Antibody variants against a Bacillales ferrochelatase

How does an antibody grip a surface where greasy and aromatic side chains lie right beside charged ones? Covering the former is usually favorable, while taking water away from the latter has a cost. That is the problem posed by this largely helical site on a ferrochelatase from Bacillales. The structures and outcomes we will discuss all come from computer modelling, so they are plausible predictions that no experiment has checked.

The target, possibly a single domain of the protein: MRGIVLLNPNYKIGDLHTNESFAIQKIVTDKYMEEKNISPVILNPYQIHLYYTIPHELLFNLQNRKTDQIDCLVLHSPETIERFIYIYPEKWLELCGYFKEIISVATQTPVRKYEAN

The starting antibody Fv: VH: EVQLVQSGAEVKKPGASVKVSCKASGYTFMDSVMHWVRQAPGQGLEWIGGIAVGFGLKKYRQKFQGRVTMTADTSTSTVYMELSSLRSEDTAVYYCARSGSEKIGGRTAYMIDVWGQGTLVTVSS VL: DVQVTQSPSSLSASVGDRVTITCRSSQSLIDDDGENLLSWYLHKPGKAPQLLIYEASIRESGVPDRFSGSGSGTDFTLTISSLQPEDFATYYCMQINRLPPTFGQGTKVEIK

Structure prediction before any mutation:
């Protein structure tokens, strides 16, 4: 199983500082990837981290790739992507099309996936 | 042609509810966000909330949280806004408006571009 | 919430005048792609609001070229280069870079 982790450094968990919230997002998603034996996909050869933080950049990298769908996109929670969905719904729809499943670890419920017909 | 057609004017008593409809045509309903905006007499425009139709994702302005509900019926391409516990200060023209996109040089531009004709809701005793 | 403040609240001008309306945001409106998510609307009583300018400077289709928008970050300007009789209206700026979307208080333009 191959996946991509998308984190939001601007999201606050409760009343924690964004630094603490980001660290928690990373720990929780790393644990999920390990427990489910999900191999991270690297799209950019200069990528330092095994995760993305900018949905626009992730979409751009996916658009430049000539491959099959990736098994999953892994998020901490639905709130981490809420702004992107609301402001850029067509971009979110396209981004979802690159994945078989969208996973929210904190709820462990699939987010609605896009199905191209 | 993109078009948003709203339901007719309503007169309500304080404490009642109102449900305004907004029927969309001329675009892919599932790919959009529908917003609701109101203007009370002598006041400016005020965003109430919105729904990302294809995902059922709803966002309400905090002052309306608990009193407003937005829903979408994909079979009729219609969005509804229901406002409960009406007060006289809820008297306003209520607009639906969509977030549309234009391809400009190959990119999708985000904007609220098409508005419904408005629905006058009058709350009086 | 992001505050968006318009200036002036109202103005009176003659046909042919150059009109300038400003909009200031409490936070930067530049998105992750470098675009300014600020729009300008024209609103007449009894009519739906009409989009004039989006992304700070791009004219909506069918909008006369006497309308122009400029600015970046937190400070934005709508300019009407030669005011026409049909331009009397209330003008609003709106940001959508952060939820909830917020409107300016409006600028009423009255024709002498």
């Amino acid at each position: 199983m191959r996946g991509i982790v998308l984190l939001n450094p601007n999201y606050k968990i409760g009343d924690l500082h964004t630094n603490e919230s980001f660290a928690i997002q990373k720990i929780v998603t790393d644990k999920y990837m390990e427990e489910k034996n999900i191999s991270p996909v690297i799209l950019n050869p200069y990528q330092i981290h095994l995760y993305y933080t900018i949905p626009h950049e992730l979409l751009f990298n996916l658009q430049n790739r000539k491959t099959d769908q990736i098994d999953c996109l892994v998020l901490h929670s639905p709130e981490t992507i809420e702004r992107f969905i609301y402001i850029y719904p067509e971009k979110w729809l396209e981004l979802c099309g690159y994945f078989k499943e969208i996973i929210s670890v904190a709820t462990q419920t699939p987010v609605r996936k896009y199905e191209a017909n | 042609e993109v078009q948003l057609v709203q339901s007719g004017a309503e007169v309500k008593k304080p404490g009642a509810s109102v449900k305004v409809s907004c029927k969309a045509s001329g675009y892919t309903f599932m790919d959009s966000v529908m917003h609701w905006v109101r203007q009370a007499p002598g006041q400016g425009l005020e965003w109430i909330g919105g729904i990302a139709v294809g995902f059922g994702l709803k966002k309400y302005r905090q002052k309306f949280q608990g009193r407003v509900t937005m829903t979408a019926d994909t079979s009729t391409s219609t969005v509804y806004m229901e406002l409960s516990s009406l007060r006289s200060e809820d008297t306003a023209v209520y607009y639906c408006a969509r977030s549309g996109s234009e391809k400009i040089g190959g990119r999708t531009a985000y904007m609220i571009d098409v508005w419904g004709q408005g629905t006058l809701v009058t709350v009086s005793s | 919430d992001v505050q968006v403040t318009q200036s002036p609240s109202s103005l009176s001008a003659s046909v042919g005048d150059r009109v300038t309306i400003t909009c200031r945001s409490s936070q930067s409106l530049i998105d992750d792609d470098g675009e300014n998510l600020l729009s300008w609307y024209l609103h007449k009583p009894g009519k739906a609001p009409q989009l004039l300018i989006y992304e700070a400077s791009i004219r909506e289709s069918g909008v006369p070229d006497r309308f122009s928008g400029s600015g970046s970050g937190t400070d934005f300007t709508l300019t009407i280069s030669s005011l026409q009789p049909e331009d009397f209206a209330t003008y609003y700026c709106m940001q959508i870079n952060r939820l909830p979307p917020t409107f300016g208080q409006g600028t009423k333009v009255e024709i002498k």

HC and LC mark the antibody's heavy and light chains, each numbered sequentially rather than by an antibody convention. Every variant is made from, and compared with, the best design so far, which we call the template.

1. We begin in CDR-L3 with LC p.Arg98Trp. The starting antibody cannot be placed reliably on the target, so we cannot say what the arginine touches. Computed binding goes up, and this variant becomes the template. The tryptophan only grazes target Arg83. Removing a positive charge near that arginine may help, but so faint a contact explains little.

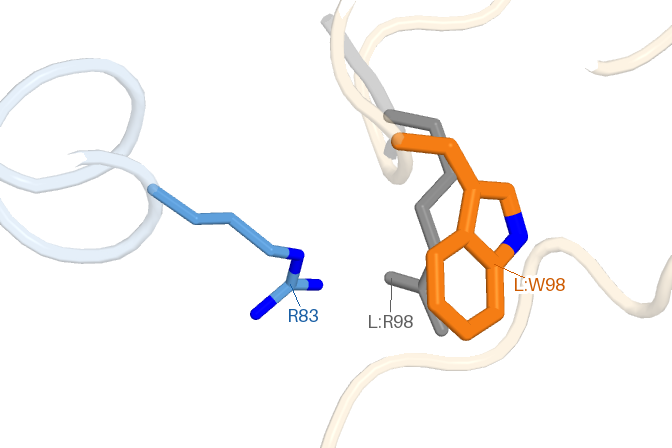
LC p.Arg98Trp near target Arg83, with the old side chain in gray, the new one in orange and the target in blue. The close-ups each come from a single predicted structure, whose polar contacts are dashed; the text follows the consensus of the predictions, so the two can differ.

2. Next comes LC p.Asp33Leu in CDR-L1. The aspartate rests against target His56, hydrogen bonds to it, and forms a salt bridge with target Lys91. The variant comes out far ahead in the prediction, and we keep it. Leucine still lies against His56 but gives up the polar bonds. Elsewhere, HC Phe55 reaches target Cys96, and HC Tyr110 replaces HC Ser101 in bonding to target Glu90. Perhaps the aspartate's bonds do not repay the cost of stripping water from its charge.

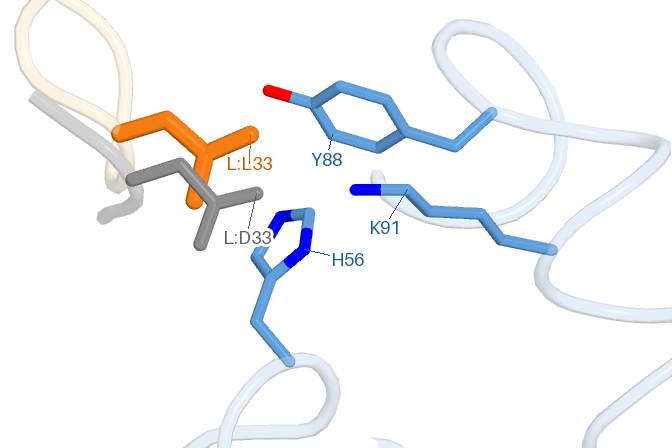
LC p.Asp33Leu with target His56, Tyr88 and Lys91.

3. In CDR-H2, HC p.Leu57Gly replaces a leucine that lies against target Glu82, Ile85 and Tyr86 and makes a backbone hydrogen bond with Tyr86. The mutation is predicted to be deleterious, so leucine stays. Glycine retains the hydrogen bond but loses the packing, and HC Phe55 loses touch with target Cys96 and Lys113. This stretch of helix seems to need a side chain covering it.

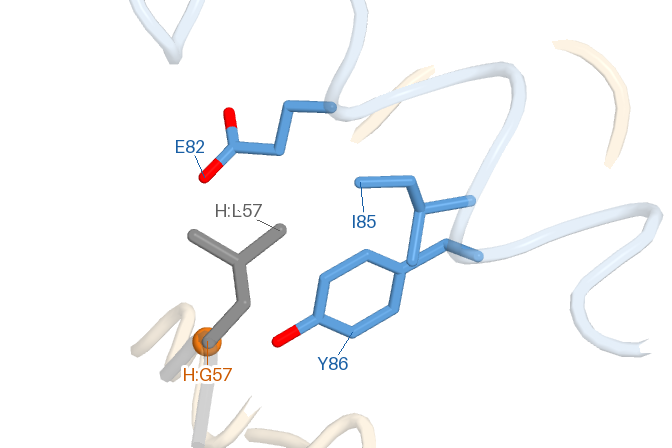
HC p.Leu57Gly beside target Glu82, Ile85 and Tyr86.

4. Back in CDR-L3, LC p.Pro101Phe changes a proline with no lasting target contact. Computed binding rises, giving us a new template. Phenylalanine settles against target Tyr86 and Ile87, and HC Ile51 gains a backbone hydrogen bond with Tyr86. HC Tyr110 now meets target Pro89, while the bond to target Glu90 returns to HC Ser101. The larger ring probably covers hydrophobic surface that proline cannot reach.

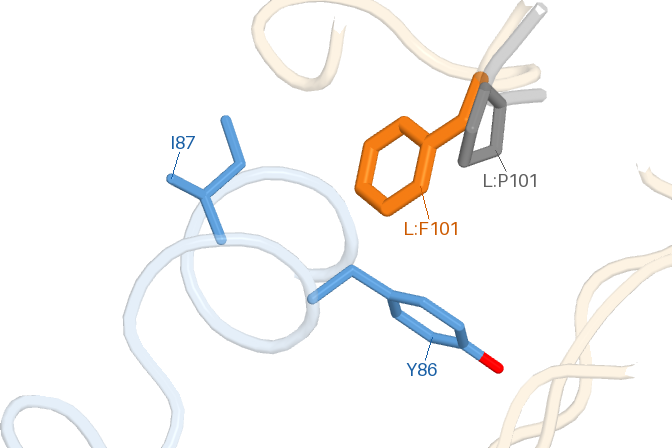
LC p.Pro101Phe with target Tyr86 and Ile87.

5. Now consider HC p.Met30Arg in CDR-H1, where methionine leans on target Tyr114. The prediction is neutral, and the template stands. Arginine finds no stable partner, which suggests that the methionine contact is worth little.

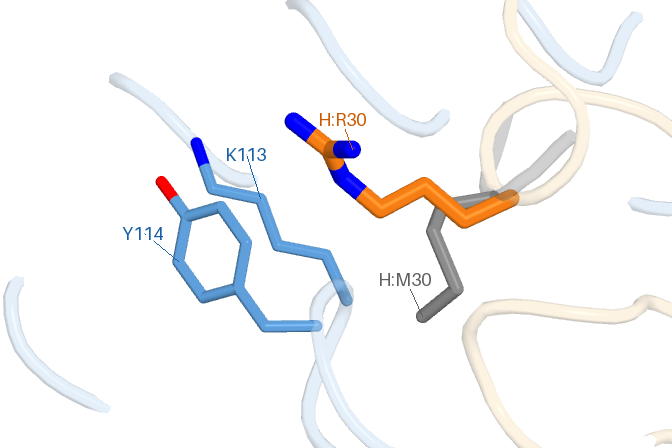
HC p.Met30Arg near target Lys113 and Tyr114.

6. Next door, HC p.Phe29Leu replaces a ring that has no persistent contact with the target. Computed binding stays about level, and we retain the template. Leucine does not engage the target either, and presumably either hydrophobic residue can support the loop.

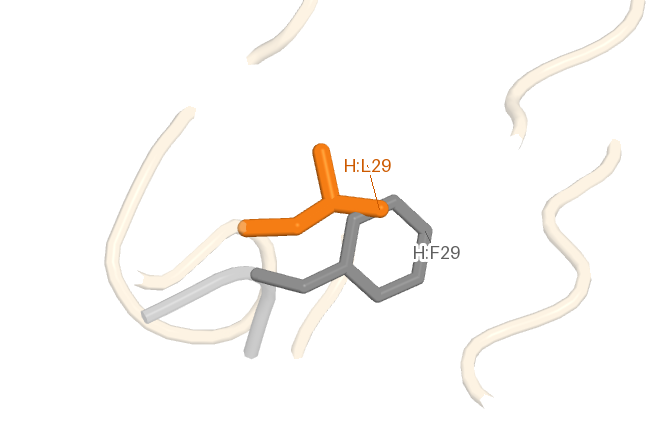
HC p.Phe29Leu, with no target residue near enough to draw.

7. With HC p.Phe55Met, we change a CDR-H2 ring that sits among target Trp92, Cys96, Val111, Arg112 and Lys113. The variant comes out roughly even in the prediction and is set aside. Methionine keeps Trp92 and Val111 and adds target Ile85. A flexible hydrophobic side chain can apparently stand in for the ring.

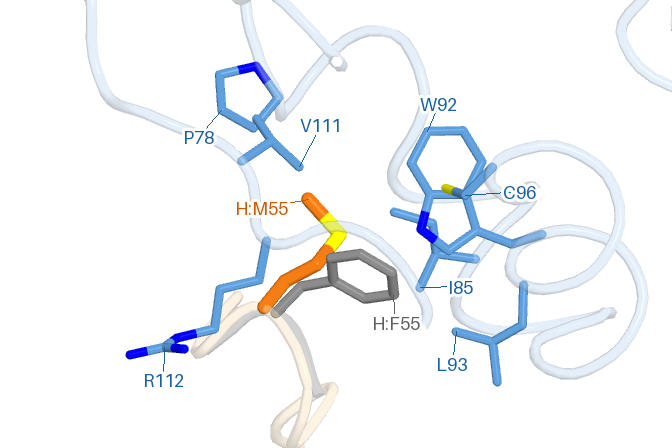
HC p.Phe55Met amid target Pro78, Ile85, Trp92, Leu93, Cys96, Val111 and Arg112.

8. Here we combine HC p.Asp31Ser, HC p.Ser99Leu, LC p.Asp31Ala and LC p.Asp32Glu. HC Asp31 in CDR-H1 touches target Leu93, and HC Ser99 in CDR-H3 skims target Tyr86 and Pro89. In CDR-L1, LC Asp31 hydrogen bonds to target Tyr88, and LC Asp32 rests on target His56. Computed binding goes down sharply, and the set is dropped. HC Leu99 does press against Pro89, and LC Glu32 adds a salt bridge to target Arg83, but HC Ser31 and LC Ala31 make only glancing contacts. The hydrogen bonds from HC Ile51 to Tyr86 and HC Ser101 to target Glu90 disappear. Added bulk may displace the loops, though we cannot blame any one mutation.

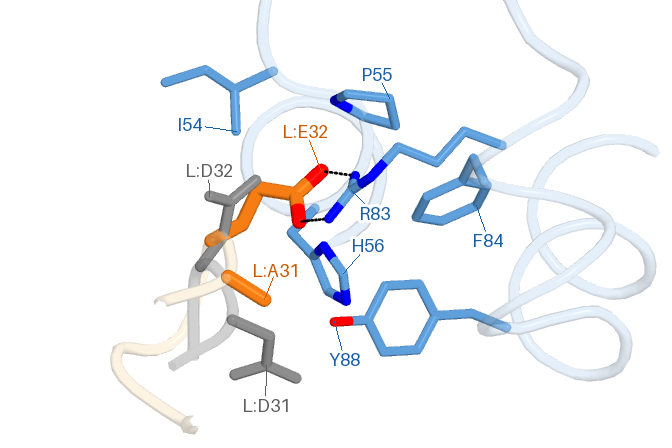
LC p.Asp32Glu and LC p.Asp31Ala with target Ile54, Pro55, His56, Arg83, Phe84 and Tyr88.

9. LC p.Asp31Phe changes only the aspartate that hydrogen bonds to target Tyr88. This variant falls behind in the prediction and is not kept. Yet the ring touches target His56, Arg83, Phe84, Ile87 and Tyr88. Meanwhile, LC Phe101 loses Ile87, and HC Ile51 loses its bond to target Tyr86. The ring likely makes room for itself at the expense of interactions elsewhere.

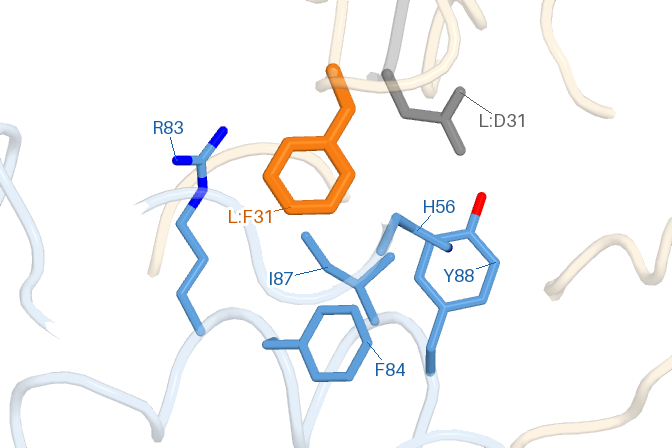
LC p.Asp31Phe among target His56, Arg83, Phe84, Ile87 and Tyr88.

10. At the same position, LC p.Asp31Gly removes the side chain that bonds to target Tyr88. It is predicted to be neutral, leaving the template as it is. Glycine only brushes Tyr88, but neighboring LC Asp32 gains a hydrogen bond to target His56 and a salt bridge to target Arg83, which may compensate.

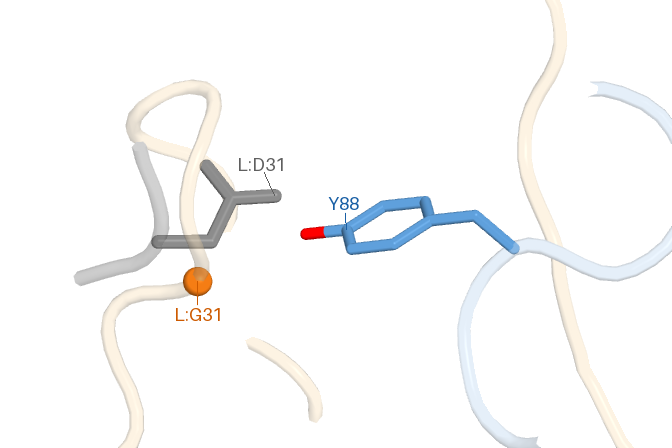
LC p.Asp31Gly beside target Tyr88.

11. This variant joins HC p.Val53Gly in CDR-H2 and HC p.Gly100Gln in CDR-H3 with LC p.Asp32Glu and LC p.Trp98His. Neither HC residue holds a target contact, while LC Asp32 lies against target His56 and LC Trp98 against target Arg83. The combination is predicted to be strongly deleterious, and we discard it. Both HC positions remain unengaged, LC His98 lets go of the target, and LC Glu32 adds a salt bridge to Arg83. Target Tyr86 loses its contacts with HC Ile51 and LC Phe101. Exchanging glycines may reshape the loops. Glu32 is also suspect because it recurs from variant 8, but it is never tested alone.

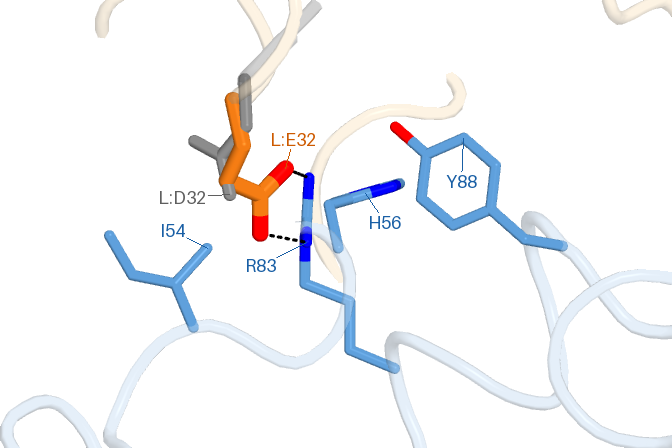
LC p.Asp32Glu with target Ile54, His56, Arg83 and Tyr88.

12. Now we combine HC p.Phe29Leu, HC p.Met30Arg, LC p.Asp31Gly and LC p.Leu33Tyr. In the template, HC Phe29 has no regular target partner, HC Met30 touches target Tyr114, LC Asp31 bonds to target Tyr88, and LC Leu33 touches target His56. Computed binding goes up, and all four mutations are carried forward. LC Tyr33 spans His56, Tyr88 and target Lys91, while HC Arg30 makes a backbone hydrogen bond with Tyr114. LC Gly31 makes only light contact, and HC Leu29 stays unengaged. HC Phe55 and HC Leu57 also reach target Pro78. Since the other three mutations are individually neutral, the broad tyrosine ring is the likeliest contributor, although it may depend on them, for example on room left by the glycine.

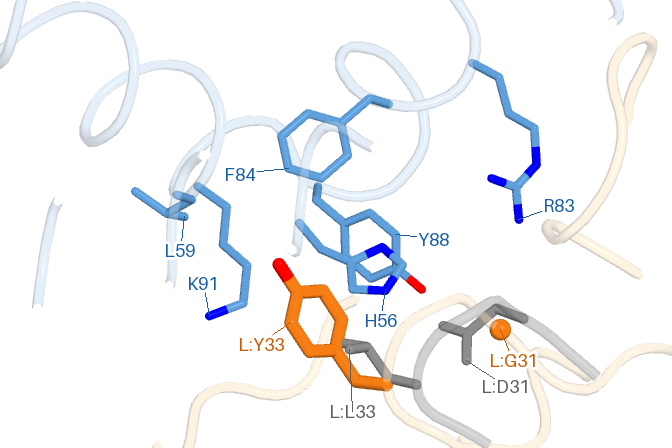
LC p.Leu33Tyr and LC p.Asp31Gly with target His56, Leu59, Arg83, Phe84, Tyr88 and Lys91.

13. Also in CDR-L1, LC p.Ile30Val shortens a residue with no sustained target contact. Computed binding hardly moves, so isoleucine remains. Valine likewise stays clear of the target, and the missing carbon seems unimportant to the loop.

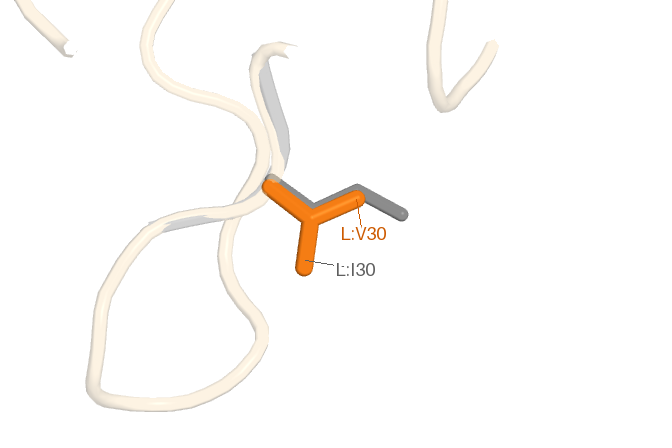
LC p.Ile30Val, with no target residue close enough to show.

14. We turn to HC p.Ser99Ile, HC p.Tyr110Lys, LC p.Asp32Ile and LC p.Asn97Ile together. In CDR-H3, HC Ser99 grazes target Tyr86 and Pro89, and HC Tyr110 lies along target Tyr88 through Lys91. LC Asp32 touches target His56 and Tyr88, with a backbone hydrogen bond to the latter and a salt bridge to target Arg83. LC Asn97 in CDR-L3 hydrogen bonds to that same arginine. The variant comes out far behind in the prediction, and the template holds. HC Ile99 meets Pro89, and HC Lys110 forms a salt bridge with target Glu90 but abandons Pro89 and Lys91. Neither LC isoleucine retains polar bonds to Arg83, and the hydrogen bonds from HC Ile51 and HC Ser101 vanish. Lost aromatic packing and an arginine deprived of partners are plausible causes that we cannot separate.

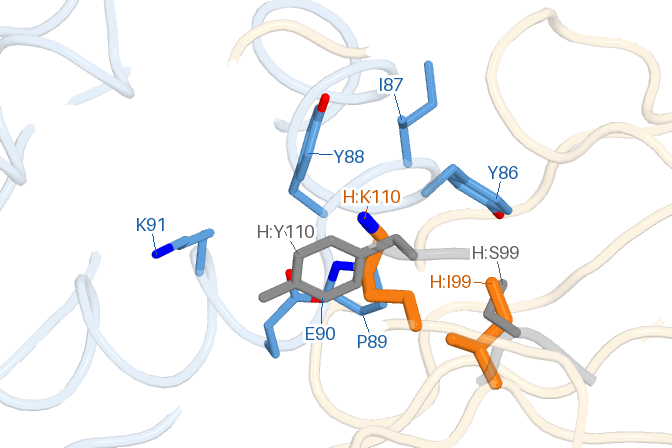
HC p.Tyr110Lys and HC p.Ser99Ile with target Tyr86, Ile87, Tyr88, Pro89, Glu90 and Lys91.

The best design overall is variant 12, with a confidently modelled interface and predicted binding far above that of the start. Relative to the starting antibody, it carries HC p.Phe29Leu and p.Met30Arg, along with LC p.Asp31Gly, p.Asp33Tyr, p.Arg98Trp and p.Pro101Phe.

Its sequence: VH: EVQLVQSGAEVKKPGASVKVSCKASGYTLRDSVMHWVRQAPGQGLEWIGGIAVGFGLKKYRQKFQGRVTMTADTSTSTVYMELSSLRSEDTAVYYCARSGSEKIGGRTAYMIDVWGQGTLVTVSS VL: DVQVTQSPSSLSASVGDRVTITCRSSQSLIGDYGENLLSWYLHKPGKAPQLLIYEASIRESGVPDRFSGSGSGTDFTLTISSLQPEDFATYYCMQINWLPFTFGQGTKVEIK

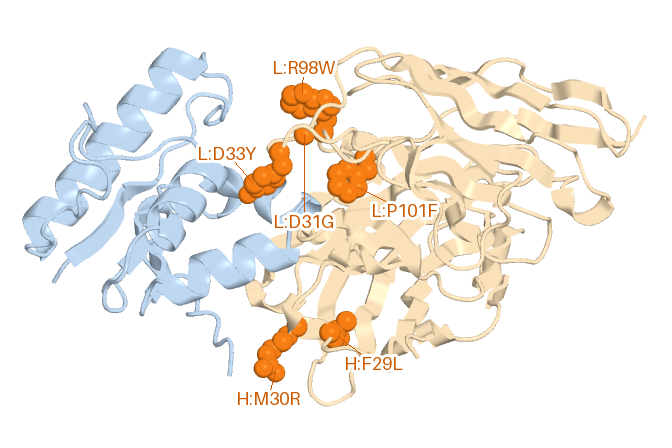
The whole final complex, with the target in pale blue, the antibody in pale orange and side chains that differ from the start as orange spheres.

So what does this target want? The predictions favor hydrophobic cover around target Ile85, Tyr86 and Ile87: leucine at HC 57, phenylalanine at LC 101, and phenylalanine or methionine at HC 55. Beside target His56, they favor leucine over aspartate at LC 33, and tyrosine in the best combination. They also prefer tryptophan to arginine at LC 98, although its packing against the target does not persist in the best design.

The favored design also keeps HC Tyr110 along target Tyr88 to Lys91, LC Asp32 and LC Asn97 as polar partners for target Arg83, and HC Lys59 paired with target Glu82, though none of these is tested singly. HC 29, HC 30 and LC 30 tolerate the substitutions tried.

The predictions argue against removing the side chain at HC 57 or placing a bulky ring at LC 31. They also suggest protecting the backbone hydrogen bond between HC Ile51 and target Tyr86, since every variant that loses it comes out behind, even with new packing or a new salt bridge elsewhere.